Nanobody mutants against an archaeal Cdc6 C-terminal domain-containing protein

The target was a Cdc6 C-terminal domain-containing protein from Candidatus Lokiarchaeota archaeon.

Target sequence: MPLQAQLTLLAIYLMSKYSNENFITSGDIYDIHLELTKKLTGVKELTKRRISDYINELTLAGIITANTRSMGHYGRTKIITLDVDIKLIERTLSQIKRFKMSDILNHKPIILQNNKVKVRNNVFKKLL

Starting nanobody, numbered sequentially along the chain: QVQLVESGGGLVQPGGSLRLSCAASRSIAGAYYTGWYRQAPGKERESVASHLTGHPPKYADSVKGRFTISRDNAKNTVYLQMNSLKPEDTAVYYCTTASPSEPENSWGQGTQVTVSS

The predicted pose of the binder on its target:
Amino acid sequence: MPLQAQLTLLAIYLMSKYSNENFITSGDIYDIHLELTKKLTGVKELTKRRISDYINELTLAGIITANTRSMGHYGRTKIITLDVDIKLIERTLSQIKRFKMSDILNHKPIILQNNKVKVRNNVFKKLL
Amino acid sequence: QVQLVESGGGLVQPGGSLRLSCAASRSIAGAYYTGWYRQAPGKERESVASHLTGHPPKYADSVKGRFTISRDNAKNTVYLQMNSLKPEDTAVYYCTTASPSEPENSWGQGTQVTVSS
Repeated sequence: MPLQAQLTLLAIYLMSKYSNENFITSGDIYDIHLELTKKLTGVKELTKRRISDYINELTLAGIITANTRSMGHYGRTKIITLDVDIKLIERTLSQIKRFKMSDILNHKPIILQNNKVKVRNNVFKKLL
Repeated sequence: QVQLVESGGGLVQPGGSLRLSCAASRSIAGAYYTGWYRQAPGKERESVASHLTGHPPKYADSVKGRFTISRDNAKNTVYLQMNSLKPEDTAVYYCTTASPSEPENSWGQGTQVTVSS
């Protein structure tokens, strides 16, 4: 598996591990990819199209299901769910030698750490 | 598919407020997307408010700061609060939802909003 495919899988893993939702968007994966390019030395920033291609590869590998939906101002977005146990993904990612994976696998996505992200998950169940 | 029924439309003066409701026939707790569209006579339907669970809502530029999307899962209802209404807000308003268990988005039949002096 090429490095960028492994990092796309890492983004899916981190979002699945720390999100309160049972699904992930392709936009979430792109945002985590940008975080990882800042955190990891020598990682090239990909376009959204290139990230989408890796999502398709992971779908073909039977790791995820990705379905496209029209969602208003979010546009046409892939909705991603895991088809394998998250611990299998974690074990696979732990074998990457290029980086110290023990720290990286515990990285909480920045989009989930601030009050806006947590308020976002709850705010639109009730009025602010 | 869940059935959606909009209500709360009507005639209002410019600067007035309305709250639209969208009642669902089944639980919407699993819906990851809720949205409001509008269509004025002779115009294409346009998205005015969108909410993807876990994300900030998004709005059309023409309604930002005036409209607020929300929902109440216990009441199976989606809302659109419309403040500072203008004549150009006159349209039929439709709600929509999406969930993992349904193959396509659900749509309501619409409610008329008319903003006139």

All structures and effects on binding were computed from a model's assessment of the interface, not measured.

The first mutant, Gly54→Leu in the binder's CDR2, was predicted to bind better than the starting design. Glycine had only grazed target Glu21, whereas leucine rested against it. The larger side chain probably buried surface that glycine had left open. This mutant became the working design.

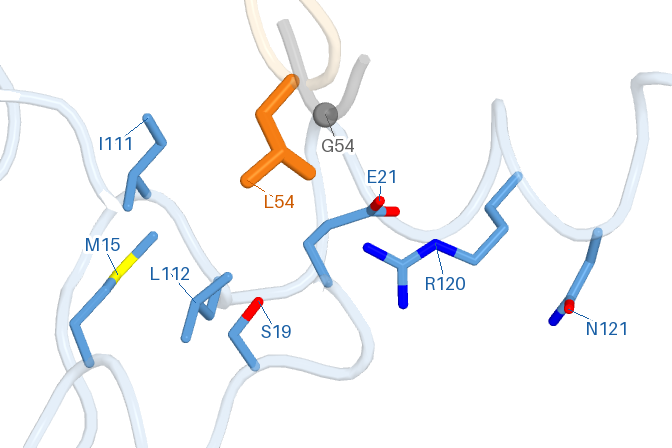
Gly54→Leu near target Glu21, Ile111 and Leu112, with the old side chain gray, the new one orange and target residues blue. Here and below, any dashes link polar atoms that lie close in one sampled model; a bond that most other predictions lack is treated as absent in the text.

With Gly30→Arg and Tyr32→Arg together in CDR1, the modelled interface improved. Tyr32 had lain against target Phe23, Met71 and Ile79. In a shifted pose, Arg32 kept the Phe23 contact, hydrogen-bonded to that residue's backbone and formed salt bridges with target Glu21 and Asp28. Arg30, like the glycine, only brushed target Asn22. Binder Ser99 and Pro100 also gained contacts, with target Arg69 and Phe23 respectively. Charge pairing at position 32 was a plausible cause, although this mutant did not separate the changes. Both were kept.

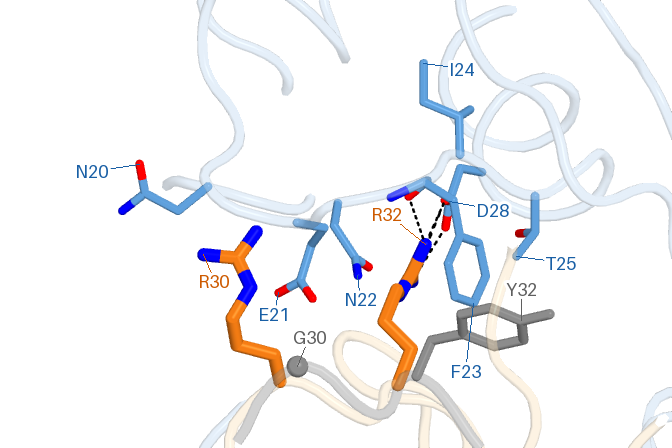
Gly30→Arg and Tyr32→Arg with target Glu21, Asn22, Phe23 and Asp28.

The CDR2 mutant carrying Leu52→Phe and Lys58→Arg was predicted to bind far worse than the working design and could not be placed reliably. Leu52 had nestled among target Thr25, Met71 and Tyr74, while Lys58 had lain along target His73 and Tyr74. Either bulkier replacement may have crowded this patch. Neither was retained.

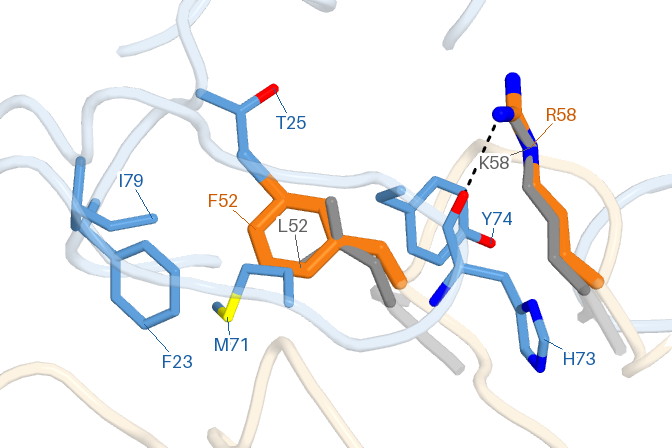
Leu52→Phe and Lys58→Arg with target Thr25, Met71, His73 and Tyr74.

Lys58→Asp alone caused the modelled interface to deteriorate sharply, again leaving no dependable pose. Lysine's long aliphatic stem had covered the rings of target His73 and Tyr74, which a short, negatively charged aspartate probably could not do. Lys58 stayed.

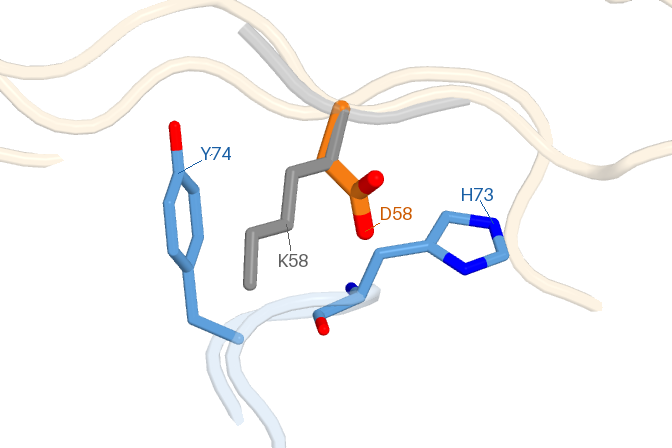
Lys58→Asp, laid onto the earlier pose, beside target His73 and Tyr74.

Pro100→Leu in CDR3 was predicted to bind better. Proline had touched target Phe23, and leucine kept that contact while reaching target Thr81 on a strand. Elsewhere, binder His55 settled against target Gly27, and binder Thr53 lost a hydrogen bond to target Glu21. Fuller nonpolar coverage around the phenylalanine ring was the likely benefit, and Leu100 joined the working design.

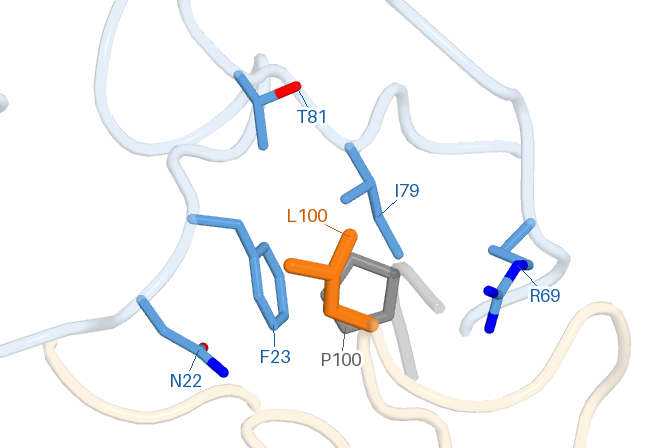
Pro100→Leu with target Phe23, Ile79 and Thr81.

Combining Arg32→Met in CDR1 with Pro57→Trp in CDR2 gave a mutant predicted to bind much worse, with no trustworthy placement. Methionine could not form arginine's salt bridges to target Glu21 and Asp28. Pro57 had only skimmed target Tyr74 and Val119, but replacing it might have altered the loop's shape. The pair was discarded.

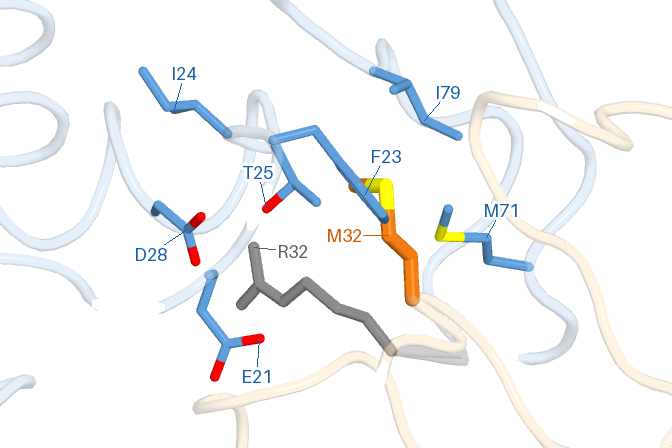
Arg32→Met, laid onto the earlier pose, near target Glu21, Phe23 and Asp28.

The modelled interface deteriorated greatly with Tyr59→Arg in CDR2 and Glu102→Arg in CDR3. Position 59 remained in marginal contact with target His73, but Arg102 lost the backbone hydrogen bond that glutamate had made to target Arg69. The binder shifted, and its His55 left target Tyr74. Repulsion between Arg102 and target Arg69 may have contributed. Neither change was adopted.

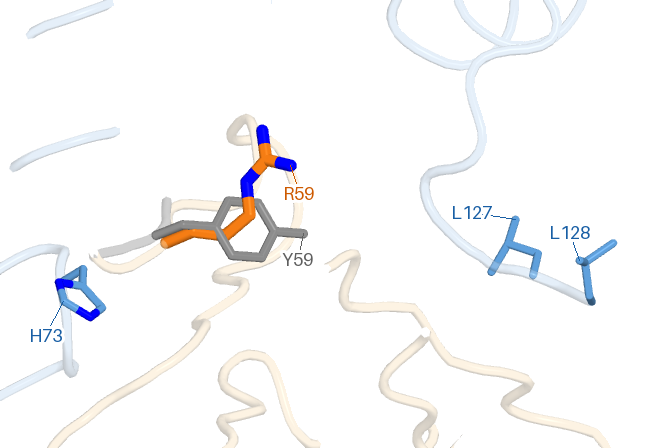
Tyr59→Arg near target His73, Leu127 and Leu128.

The single change Arg32→Leu was predicted to bind far worse and was rejected. Leucine lay against target Phe23, Met71 and Ile79, as the original tyrosine had, giving up the salt bridges and the backbone hydrogen bond. The pose moved, and binder His55 lost its hydrogen bond to target Asp31. This mutant isolated position 32 and suggested that nonpolar contact could not replace arginine's polar interactions.

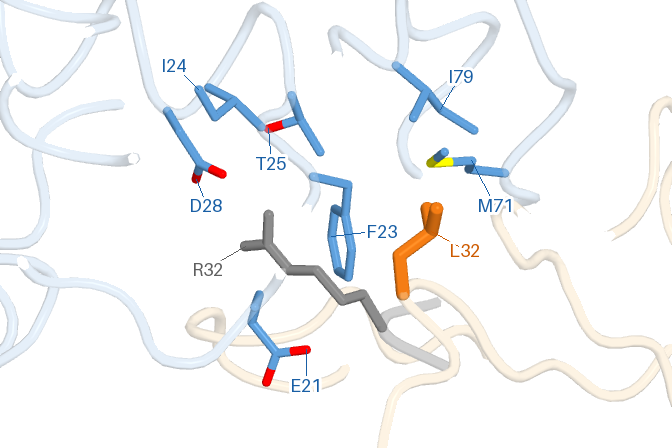
Arg32→Leu with target Glu21, Phe23, Asp28, Met71 and Ile79.

For Arg32→Trp with Leu54→Phe, predicted binding was much worse, and the model found no convincing arrangement. Tryptophan removed the charge that had paired with target Glu21 and Asp28. Leu54 by then rested on target Leu112 in a helix, but the loss of Arg32 obscured whether phenylalanine could fit there. The working design was unchanged.

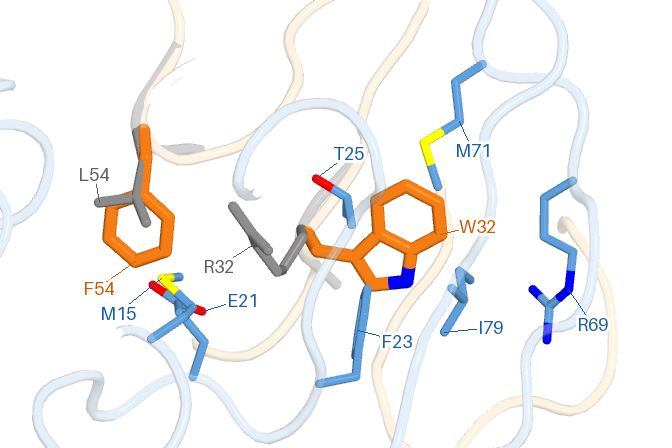
Arg32→Trp and Leu54→Phe, laid onto the earlier pose, near target Met15, Glu21 and Phe23.

Pro57→His together with Leu100→Thr made the modelled interface deteriorate severely. The binder took up a different pose in which neither new residue held a consistent contact. Threonine may have been too short to span target Phe23 and Thr81 as leucine had, or the loss of proline may have loosened CDR2. Both changes were dropped.

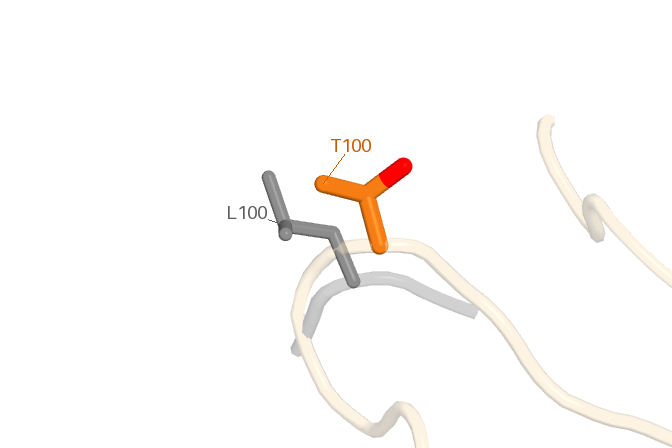
Leu100→Thr, with the old binder laid onto the new pose and no target residue close enough to draw.

A mutant with Arg32→Lys and the CDR3 change Ser99→Asp was predicted to bind far worse. Lysine preserved the salt bridges to target Glu21 and Asp28, and Asp99 preserved the backbone hydrogen bond to target Arg69. However, the hydrogen bond from position 32 to the target Phe23 backbone disappeared, as did the contacts of binder His55 with target Gly27 and Asp31. Arginine's broad guanidinium group may have supplied more than charge, though Asp99 could also have been responsible. The mutant was set aside.

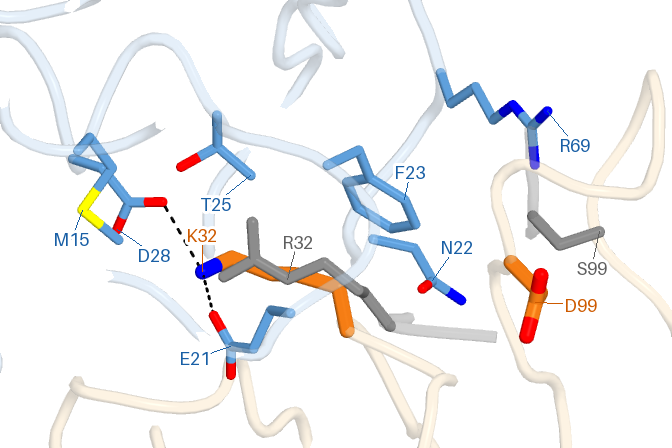
Arg32→Lys and Ser99→Asp with target Glu21, Phe23, Asp28 and Arg69.

On its own, Tyr33→Arg in CDR1 led to a large deterioration of the modelled interface, and the binder's position became uncertain. Tyrosine had covered target Met71 and hydrogen-bonded to the backbone of target Gly72. A flexible, charged side chain was probably a poor substitute for the ring on this strand, particularly near target Arg69. Tyr33 was kept.

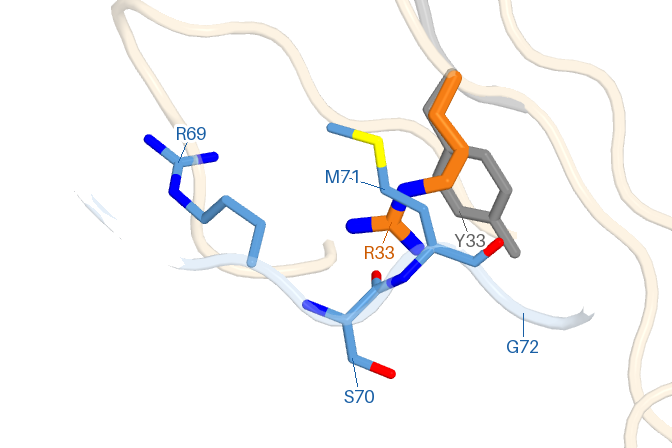
Tyr33→Arg, laid onto the earlier pose, beside target Arg69, Ser70, Met71 and Gly72.

Leu100→Gln was predicted to bind worse. Glutamine still touched target Phe23 and Thr81, and binder Arg30 and Thr53 even gained hydrogen bonds to target Asn22 and Glu21, respectively. The contacts alone therefore did not explain the decline, but a polar amide may have suited the phenylalanine surface less well than leucine, which stayed.

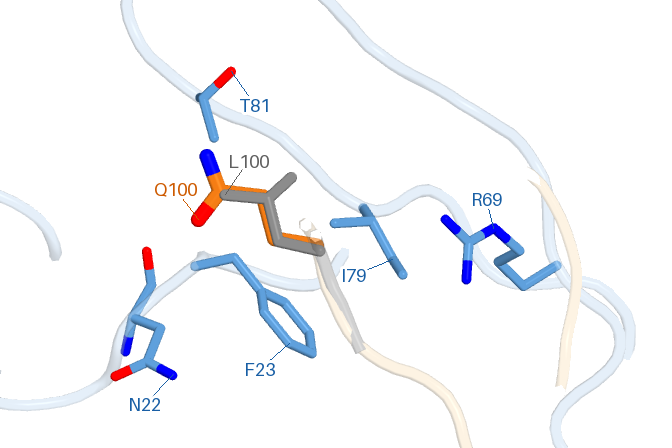
Leu100→Gln with target Asn22, Phe23 and Thr81.

When Tyr59→Trp and Ser99→Ala were made together, the modelled interface improved. Tryptophan touched target His73 as lightly as tyrosine had, and alanine retained the backbone hydrogen bond to target Arg69, which needed no serine hydroxyl. The unchanged contacts offered no explanation, and neither change could be credited alone. Both entered the working design.

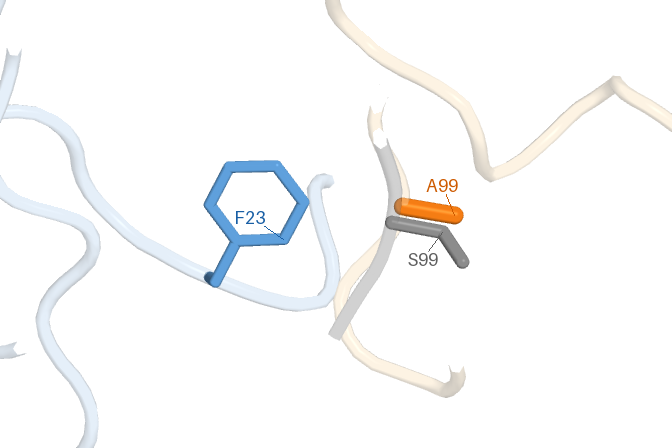
Ser99→Ala near target Phe23.

Arg32→Tyr, paired with Pro103→Tyr in CDR3, was predicted to bind much worse. The restored Tyr32 returned to target Phe23, Met71 and Ile79 and hydrogen-bonded to target Arg69, but the salt bridges were gone. As the binder moved, its Leu54 came away from target Leu112. Tyr103, like the proline, scarcely reached target Arg69. The resemblance to Arg32→Leu pointed to position 32 as the likelier cause, and the pair was not kept.

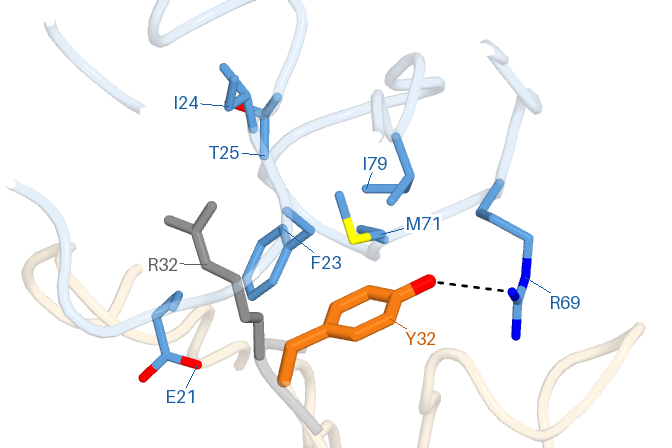
Arg32→Tyr with target Phe23, Arg69, Met71 and Ile79.

The modelled interface deteriorated heavily when Arg32→Met was combined with Glu104→Trp in CDR3, and no reliable complex emerged. Glu104 had made only slight contact with target Arg69. Losing the Arg32 salt bridges again seemed a sufficient explanation, so the effect of Trp104 remained unknown. Neither change was carried forward.

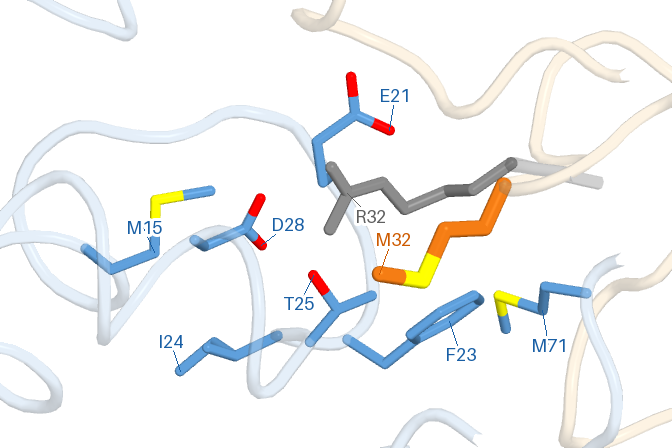
Arg32→Met, laid onto the earlier pose, among target Glu21, Phe23, Thr25 and Asp28.

Arg30→Asp in CDR1 with Ser50→Ile in CDR2 was predicted to bind far worse, and the model could not settle on a pose. Arg30 had come to rest against target Asn22, while Ser50 had hydrogen-bonded to the target His73 backbone and touched target Tyr74. Isoleucine lacked the hydroxyl and added bulk, and aspartate brought negative charge toward the loop bearing target Glu21. Either could have been harmful, and both were rejected.

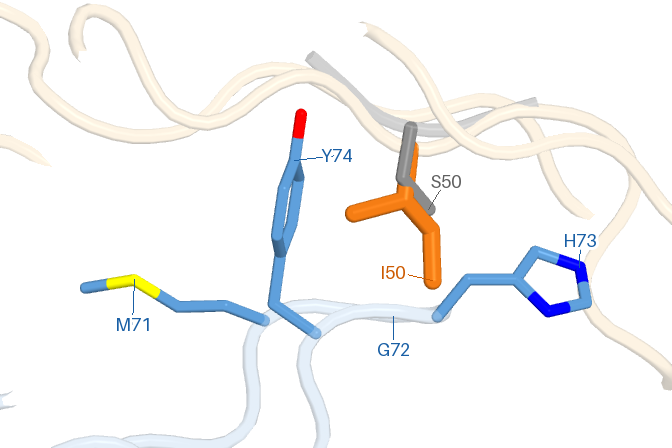
Ser50→Ile, laid onto the earlier pose, beside target Gly72, His73 and Tyr74.

With Arg30→Asn and the CDR2 change Pro56→Trp, the modelled interface deteriorated drastically. Pro56 had made a backbone hydrogen bond to target Tyr74, but in an altogether different pose Trp56 met target Lys17, Ile86 and Lys87. Asn30 had no lasting contact, where arginine had touched target Asn22. The large ring may not have fitted the original site, although its effect was not isolated. The working design stood.

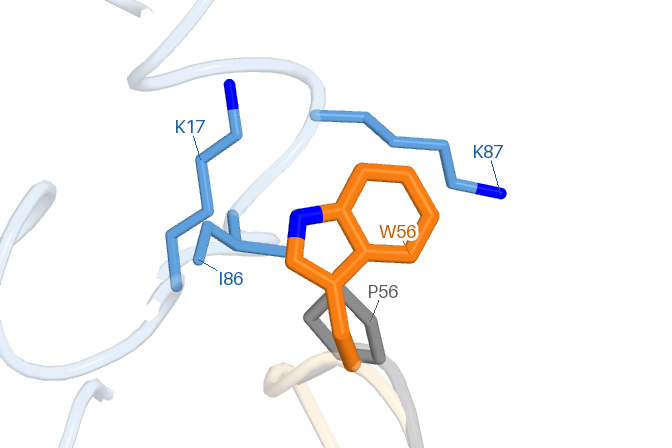
Pro56→Trp, with the old binder laid onto the new pose, near target Lys17, Ile86 and Lys87.

The best design overall carried Gly30→Arg, Tyr32→Arg, Gly54→Leu, Tyr59→Trp, Ser99→Ala and Pro100→Leu. It was predicted to bind far better than the starting nanobody, and its interface was modelled with confidence.

Final sequence: QVQLVESGGGLVQPGGSLRLSCAASRSIARARYTGWYRQAPGKERESVASHLTLHPPKWADSVKGRFTISRDNAKNTVYLQMNSLKPEDTAVYYCTTAALSEPENSWGQGTQVTVSS

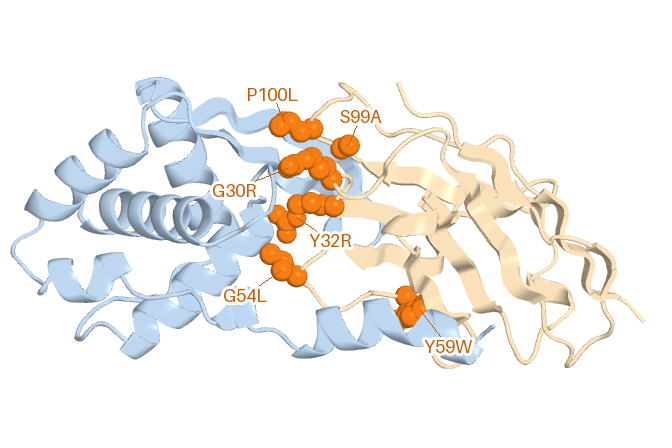
The whole final complex, with the target pale blue, the binder pale orange and side chains that differ from the start as orange spheres.

For this target, the predictions favored arginine at binder position 32, pairing with target Glu21 and Asp28 and hydrogen-bonding to the target Phe23 backbone. They also favored nonpolar side chains at binder positions 100 and 54, with leucine covering target Phe23 and Thr81 from the former and target Leu112 from the latter.

The target segment from Met71 to Tyr74 was served by residues present from the start: aromatic Tyr33, small polar Ser50, aliphatic Leu52, Pro56 and long-chained Lys58, supported by framework Ser47 and Ala60. Binder His55 hydrogen-bonded to target Asp28 and Asp31, while target Arg69 was held by binder Asn105 and the backbones of Ala99 and Glu102. Arg30, Trp59 and Ala99 were favored only as members of paired changes.

The predictions argued most directly against leucine at binder position 32, arginine at 33, aspartate at 58 and, less strongly, glutamine at 100. Paired changes also counselled against any other replacement of Arg32, even lysine, against added bulk at binder positions 50, 52, 56 and 57, and against positive charge at 102.